# A nanobody on the sheet and helix of an archaeal dodecin

The surface covered by the nanobody is a stretch of β-sheet, flanked by a helix, on a dodecin domain-containing protein from Nitrososphaera. Aliphatic side chains lie among charged ones across the sheet, and an edge strand offers backbone groups for hydrogen bonding. All structures and binding effects described here are predictions, and none has been measured.

Target sequence: MVFKYIDILGESTKSFEDAVQNAITETAKTVKDIRTAEVMKMNAIVNSDKIVEYQAVVRVAFRVRRKEG

Starting nanobody: EVQLLESGGGLVQPGGSLRLSCAASGFNFDVYAMSWVRQAPGKGPEWVSGINTDGDLIYYADSVQGRFTISRDNSKNTLYLQMNSLRAEDTAVYYCARSRRFSPYYFGSLGYFDSRGQGTLVTVSS

The two are predicted to dock like this:
Amino acid sequence: MVFKYIDILGESTKSFEDAVQNAITETAKTVKDIRTAEVMKMNAIVNSDKIVEYQAVVRVAFRVRRKEG
Amino acid sequence: EVQLLESGGGLVQPGGSLRLSCAASGFNFDVYAMSWVRQAPGKGPEWVSGINTDGDLIYYADSVQGRFTISRDNSKNTLYLQMNSLRAEDTAVYYCARSRRFSPYYFGSLGYFDSRGQGTLVTVSS
Repeated sequence: MVFKYIDILGESTKSFEDAVQNAITETAKTVKDIRTAEVMKMNAIVNSDKIVEYQAVVRVAFRVRRKEG
Repeated sequence: EVQLLESGGGLVQPGGSLRLSCAASGFNFDVYAMSWVRQAPGKGPEWVSGINTDGDLIYYADSVQGRFTISRDNSKNTLYLQMNSLRAEDTAVYYCARSRRFSPYYFGSLGYFDSRGQGTLVTVSS
């Protein structure tokens, strides 16, 4: 068994937690067996002194079985 | 408005070197993975190299491994490609491309990249 990694940008208008969840949800569309998500970077887009977008760069780890049949 | 502006292309002899730059604006450069993609005349696009958000993960196509070096400077919103030992087969329009994801399993797909620039032409000819 091996772990593989995808880095993905998650975005939300609601919160950083939702941005991270969206990154995990998007990753789950193409991979199975997600085990961990490491938040590498958080960023907020600000307009008129208000946050209008939350961004999280997430490293998602998932397990891949090697050729056992 | 997302803008990616490539520069540094030109005519160079085989064995020569060029350094390409890509100036980014209109988005937070720091949270996007970046790649160089090239398209030779009459051919489909070919992924060349990719770099993650902080530059700690870097990949190259086999055809350029050892000759090209990708880098980024997030403080200047700029992506670079140092091209050494250029060959005639490196002749192409080179595009800077951004992606919301960085996965070595998908670099060959045009749909992987959500934006690219207008490109800069590199011609390697004697």

Numbering runs sequentially along each chain and follows no antibody scheme. Residues belong to the nanobody unless marked as the target's.

In the starting model, CDR1 lays V31 and Y32 against target L9. CDR2 rests T53 on target V57, while D54 and D56 form salt bridges with target K41 and R59, respectively. CDR3 follows the edge strand, pairing the backbone of R100 with that of target L9, and the backbone of F102 with that of target D7. Each variant is made from, and compared with, the baseline, meaning the best design so far.

## The sheet face under CDR1 and CDR2

With V31I+N52G, computed binding goes down. In the baseline, V31 sits among target L9, K41 and V57, and N52 lies at the fringe of target D7 and R59. The variant cannot be placed reliably, so its contacts are unknown. Isoleucine may crowd the valine's site, or glycine may loosen CDR2.

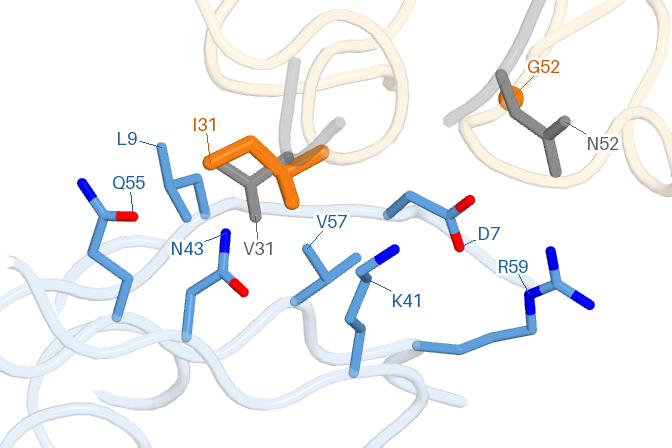
V31I+N52G near target D7, L9, K41, V57 and R59, with old side chains in gray, new ones in orange and target residues in blue. Here and below, any dashes link polar atoms that lie close in one sampled model; the description keeps to bonds found in a majority of the models.

## CDR3 along the edge strand

Y105W makes the modelled interaction much weaker. Y105 leans on target K4, whereas the tryptophan variant has no dependable position on the target. The larger, rigid indole is possibly hard to accommodate here.

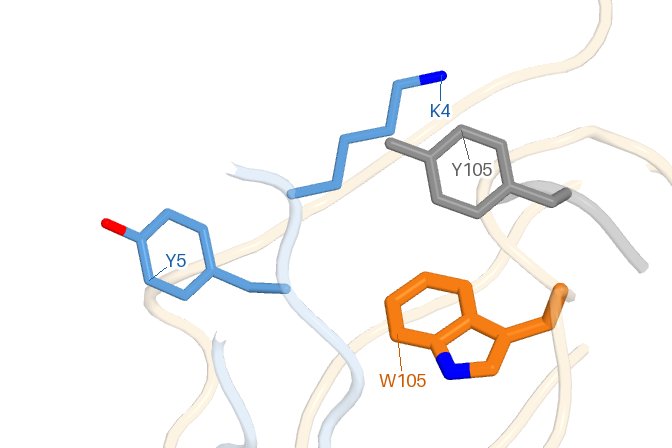
Y105W beside target K4 and Y5, with the variant laid onto the baseline's pose.

F102R+Y105W is strongly disfavored by the calculation. Neither the backbone hydrogen bond from F102 to target D7 nor the contact with target K4 can be followed into the uncertain new model. Since Y105W is very costly alone, the result says little about arginine at 102.

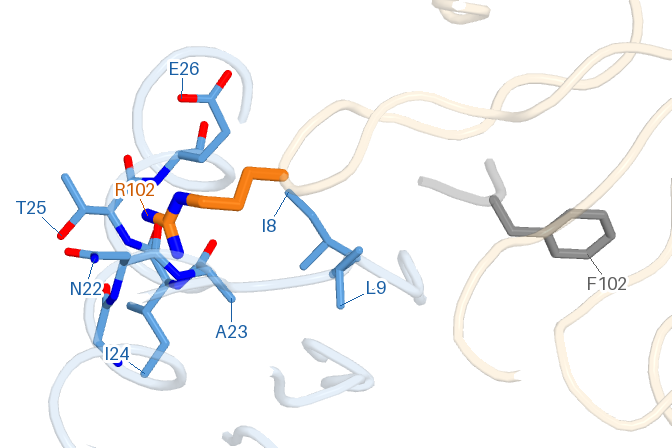
F102R, laid onto the baseline's pose, near target I8, L9 and Q21 through E26.

Y32N+R101L lowers computed binding. Y32 originally covers target L9 and R101 lies along target I8, but the variant's placement is unresolved. Leucine would seem a reasonable neighbor for isoleucine, which casts some suspicion on the loss of the ring at 32, although the two swaps cannot be separated.

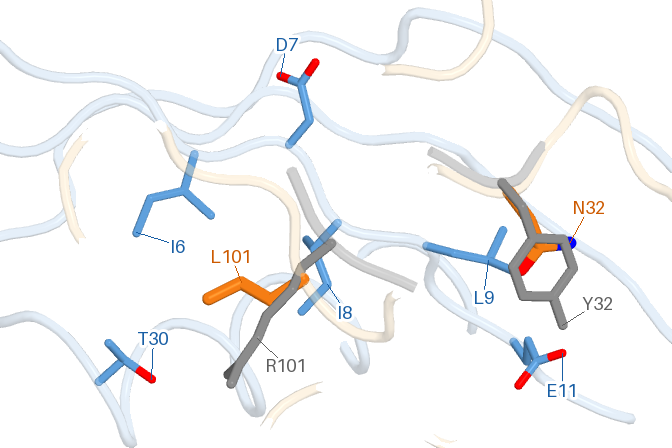
Y32N+R101L, shown with target I6, I8, L9 and E11.

Under N28D+R101F, the modelled interaction gets weaker. N28 hydrogen-bonds to target N43 and Q55, and aspartate would trade its amide donor for a negative charge. Phenylalanine would offer target I8 a ring with no polar tip. Without a trustworthy model of the complex, either could be responsible, and the starting design remains the baseline.

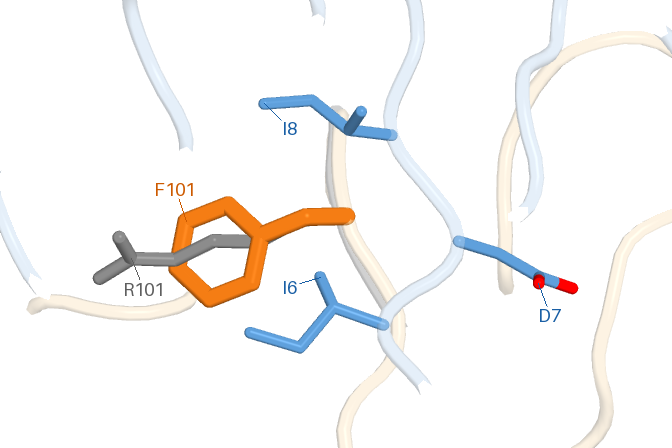
R101F next to target I6, D7 and I8.

With R100K+R101Y, computed binding goes up, and both swaps enter the baseline. K100 keeps the backbone hydrogen bond to target L9 and the salt bridge to target E11, and now also lies snugly against that leucine. Y101 retains the contact with target I8 and reaches the helix, where it touches and hydrogen-bonds to target E26. V31 also picks up target N43. Tyrosine plausibly suits this junction because it offers a ring to the aliphatic strand residue and a hydroxyl to the acidic helix residue, but the credit belongs to the pair.

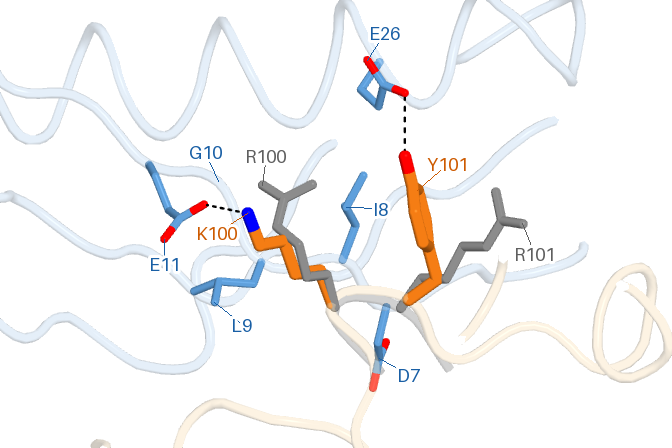
R100K+R101Y among target I8, L9, E11 and E26.

## The sheet face around target M40 and K41

The calculation favors T53F+S109N, and the pair is carried forward. Where threonine meets only target V57, F53 spreads over target M40, K41 and V57. Methionine, valine and the hydrocarbon stem of lysine make a natural bed for a ring. Position 109 has no lasting target contact before or after, so F53 is the likelier contributor, though it is not tested alone.

Nearby, D30 exchanges a backbone hydrogen bond to target K41 for a salt bridge, and V31 shifts from target N43 to target K41. Y101 gains contact with target I6 but loses its hydrogen bond to target E26.

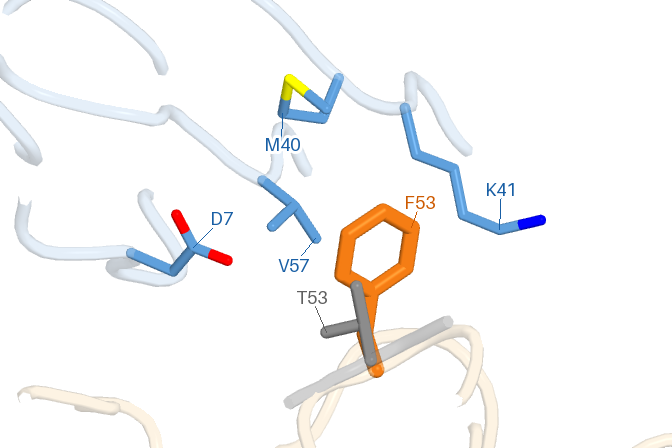
T53F with target D7, M40, K41 and V57.

## The seam between strand and helix

Y105L makes the modelled interaction much stronger and joins the baseline. Tyrosine lies against target K4, but leucine settles among target I6, T30 and F62, where the sheet meets the helix. Y101 again presses against and hydrogen-bonds to target E26, and F102 adds close contact with target D7. This single swap accounts for the gain, probably because leucine's shape fits a largely nonpolar recess that the longer, flat tyrosine does not occupy.

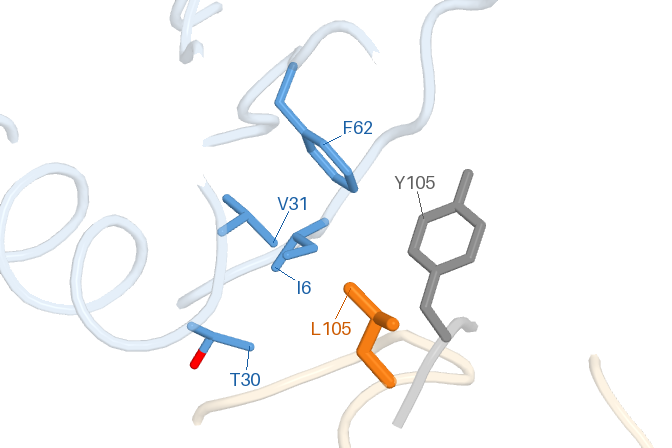
Y105L among target I6, T30, V31 and F62, with the old binder laid onto the new pose.

Computed binding falls sharply with Y106D. In the baseline, Y106 covers target I6 and T30 and hydrogen-bonds to the threonine, whereas aspartate makes no persistent contact. L105 also leaves those two residues for target K4. This suggests that the ring at 106 both covers part of the seam and helps seat its neighbor.

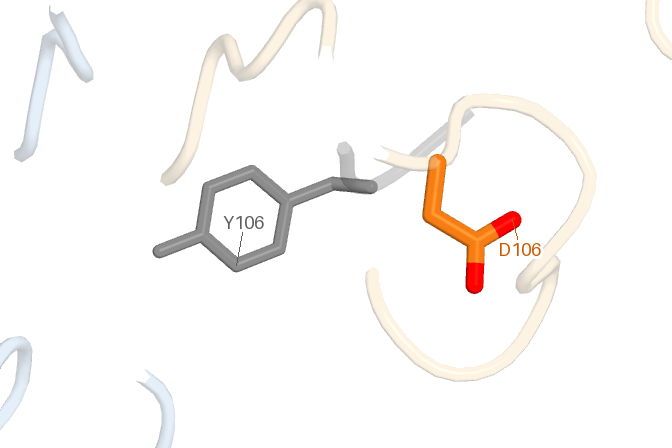
Y106D, with the old binder laid onto the new pose and no target residue near enough to be drawn.

## Side chains across the sheet face and its edge

F53D is disfavored by the calculation. Aspartate keeps contact with target V57 and forms a salt bridge to target K41, but it gives up target M40 and brings a negative charge near target D7. D54 also pairs with target K41, while D30 reverts to a backbone hydrogen bond and V31 loses that lysine. L105 slips off target T30. The new ion pairs apparently fail to repay the lost nonpolar cover and the repulsion.

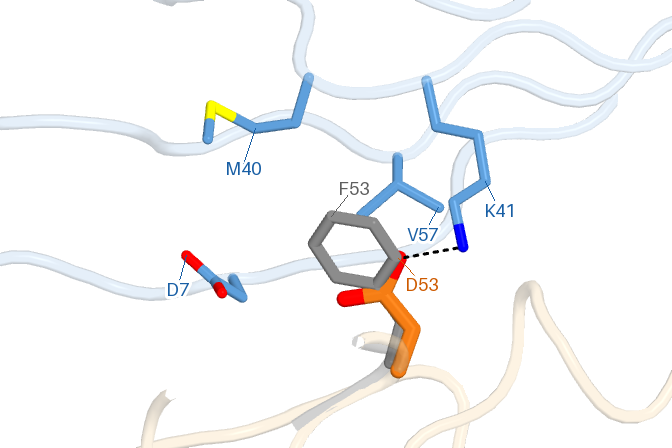
F53D beside target D7, M40, K41 and V57.

With F102S+L105V, the modelled interaction gets far weaker. Serine preserves the backbone hydrogen bond to target D7 but lacks the ring's close contact with it. Valine only grazes target T30 and no longer reaches target I6 or F62, and D56 ends up near the like charge of target D7. Both smaller side chains seem to leave useful surface uncovered.

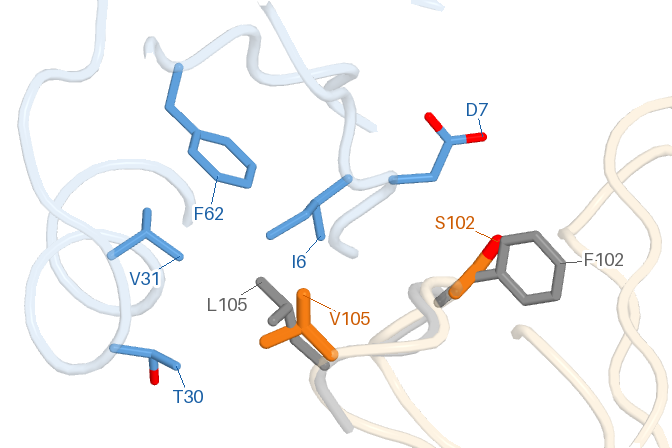
F102S+L105V with target I6, D7, T30 and F62.

Y32I+F53D sends computed binding down steeply. The swaps remove the ring on target L9 and the ring on target M40, K41 and V57, and no credible arrangement of the complex emerges. F53D alone costs less, which suggests that Y32I adds a penalty of its own.

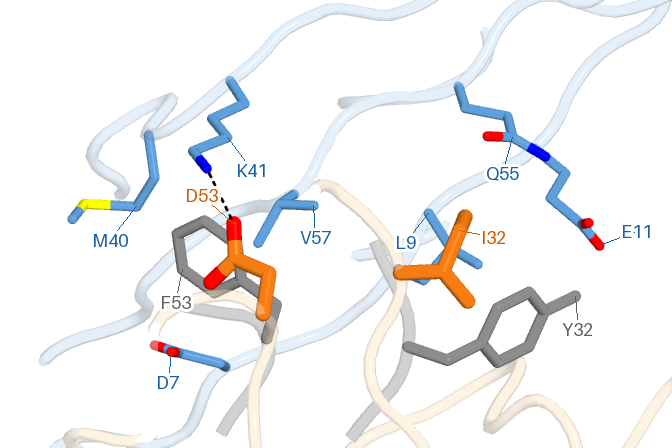
Y32I+F53D near target L9, M40, K41 and V57.

The calculation strongly disfavors F53Q+D56Q. Q53 retains only target V57 from the phenylalanine's patch, and neutral Q56 loses the salt bridge to target R59 without finding another partner. CDR3 changes too: F102 eases away from target D7, while target T30 loses its contact with L105 and its hydrogen bond with Y106. Glutamine appears to replace neither a broad hydrophobic face nor a charge, though the share of each loss is unknown.

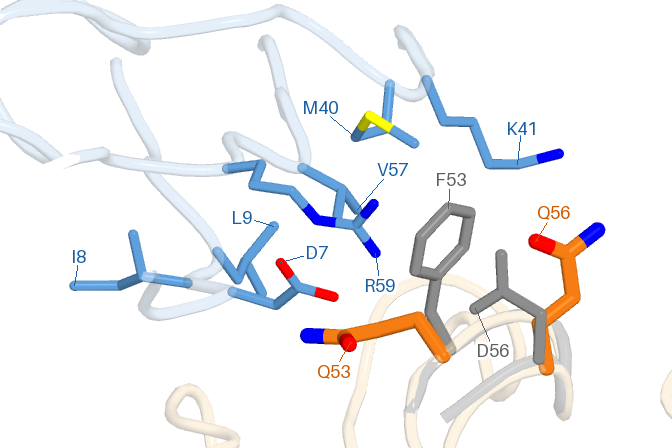
F53Q+D56Q facing target M40, K41, V57 and R59.

L57Y+Y101N leaves the modelled interaction much weaker. Y57 lies against target R59, which leucine only skims. N101 still meets target I8 but makes no contact with target E26, presumably because it is too short to span strand and helix. F102 loses its close fit to target D7, and L105 parts from target I6 and T30. The added contact in CDR2 does not appear to offset these losses.

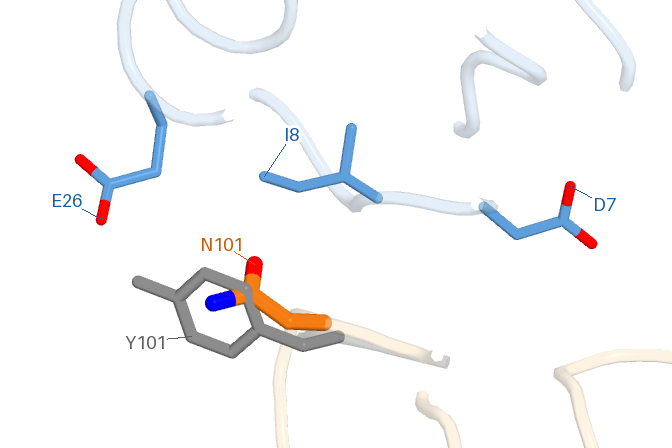
Y101N alongside target D7, I8 and E26.

For Y32I+L105I, computed binding goes down. I32 merely brushes target L9, and I105 keeps target I6 but loses target T30 and F62. Y112 comes into contact with target T30, and the salt bridge from D56 to target R59 disappears. Leucine and isoleucine are equal in size, so branching close to the backbone may be the difficulty at 105, as it may be for valine. The swap at 32 clouds that inference.

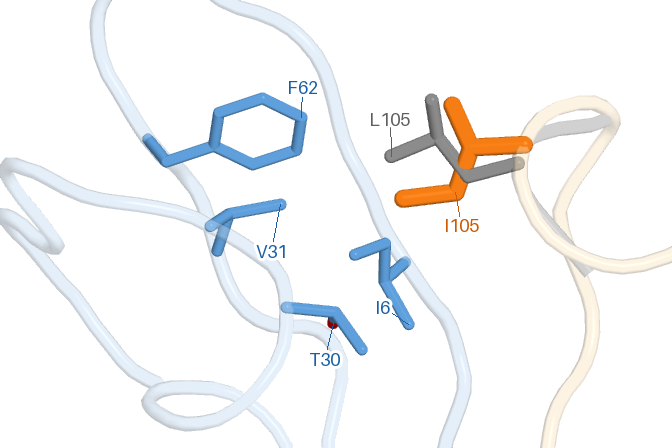
L105I with target I6, T30, V31 and F62.

## Charged residues around CDR2

Y32R+F53K is heavily disfavored by the calculation. The rings on target L9 and on target M40, K41 and V57 give way to flexible cations, and the model cannot say where the variant sits. Lost hydrophobic contact is a plausible cause, perhaps compounded by repulsion between K53 and target K41.

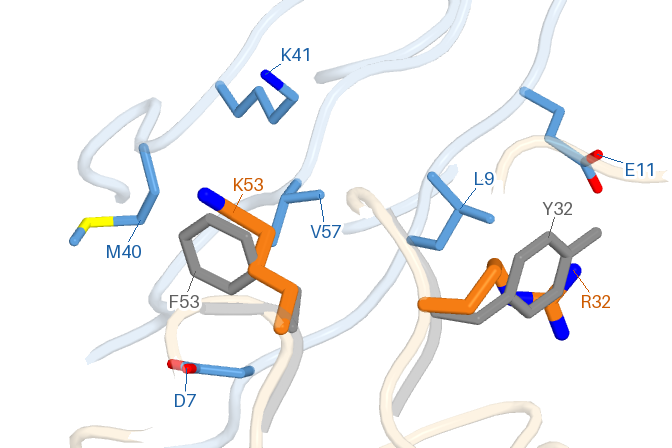
Y32R+F53K, laid onto the baseline's pose, near target L9, E11, M40, K41 and V57.

A large drop in computed binding follows Y32T+L57D. T32 no longer holds target L9. Unlike the loosely placed leucine, D57 forms a salt bridge with target R59, but D56 loses its own, and the new carboxylate lies near target D7. K100 engages target E26 and gives up both its backbone hydrogen bond and its close contact with target L9, while Y101 gains target I6. The variant seems to exchange one bridge to the arginine for another while fraying the strand pairing.

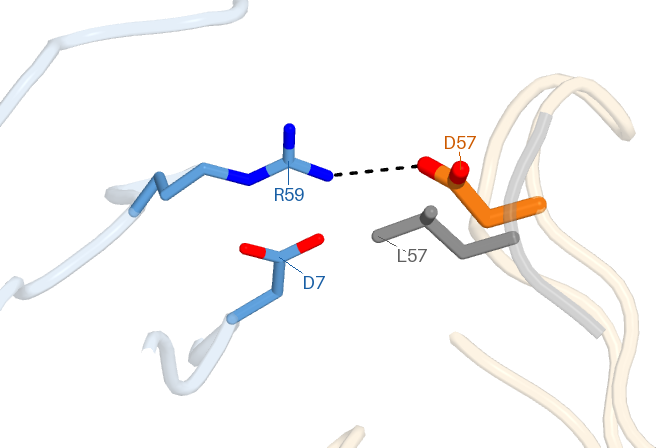
L57D beside target D7 and R59.

## The edge strand and the rim of the site

The modelled interaction weakens greatly with L57I+F102L. Position 57 stays at the margin of target D7 and R59. L102, however, only grazes target I6 and D7, and the backbone hydrogen bond is gone. Y101 parts from target E26, S103 leaves target I6, and D56 approaches the like charge of target D7. The phenyl ring may help hold CDR3 along the strand, although no variant changes it alone.

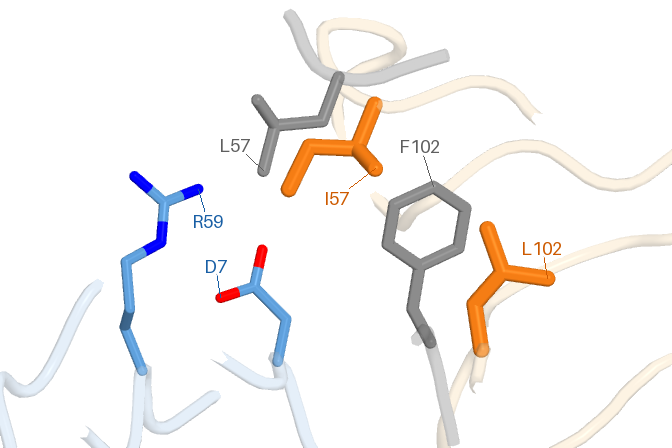
L57I+F102L with target D7 and R59.

With N28E+L105Y, computed binding goes down a long way. E28 touches target I45 in place of asparagine's hydrogen bond to target Q55. Y105 sits outside the leucine's recess, in faint contact with target K4 and Y5. Y101 loses target E26, and Y106 loses its hydrogen bond to target T30. The result mirrors the gain from Y105L, so the reversal probably explains much of it, and the effect of N28E remains open.

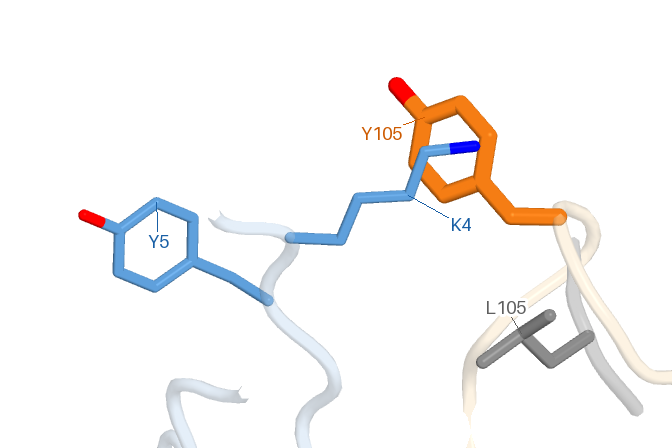
L105Y near target K4 and Y5, with the old binder laid onto the new pose.

## The interface as a whole

The best design overall is T53F+R100K+R101Y+Y105L+S109N. Its computed binding is far stronger than that of the starting nanobody, and its interface is predicted with confidence.

Final sequence: EVQLLESGGGLVQPGGSLRLSCAASGFNFDVYAMSWVRQAPGKGPEWVSGINFDGDLIYYADSVQGRFTISRDNSKNTLYLQMNSLRAEDTAVYYCARSKYFSPLYFGNLGYFDSRGQGTLVTVSS

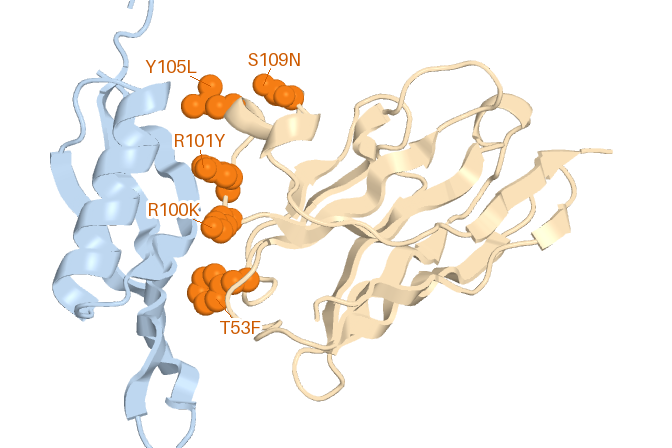
The whole final complex, with the target in pale blue, the nanobody in pale orange and the side chains that differ from the start as orange spheres.

The predictions favor a CDR3 that pairs with the target's edge strand and fills the seam beside the helix. The clearest evidence, from single swaps, supports leucine at 105 against target I6, T30 and F62, and tyrosine at 106 over target I6 and T30. Paired swaps support tyrosine at 101, spanning target I8 and E26, and phenylalanine at 102 on target D7. Lysine at 100 maintains the backbone pairing with target L9 and a salt bridge to target E11.

On the sheet face, the calculation prefers nonpolar cover: phenylalanine at 53 over target M40, K41 and V57 and, less certainly, valine at 31 and tyrosine at 32 on target L9. Polar contacts border these patches, with N28 meeting target Q55, N52 meeting target D7, and the acidic D30 and D56 meeting target K41 and R59.

The predictions argue against aromatic rings at 105, and probably against β-branched side chains there too. They also disfavor variants that replace the rings at 32, 53, 101, 102 or 106 with smaller or charged residues, or that add a carboxylate near target D7. In these models, an added salt bridge does not make up for the loss of a well-fitted ring.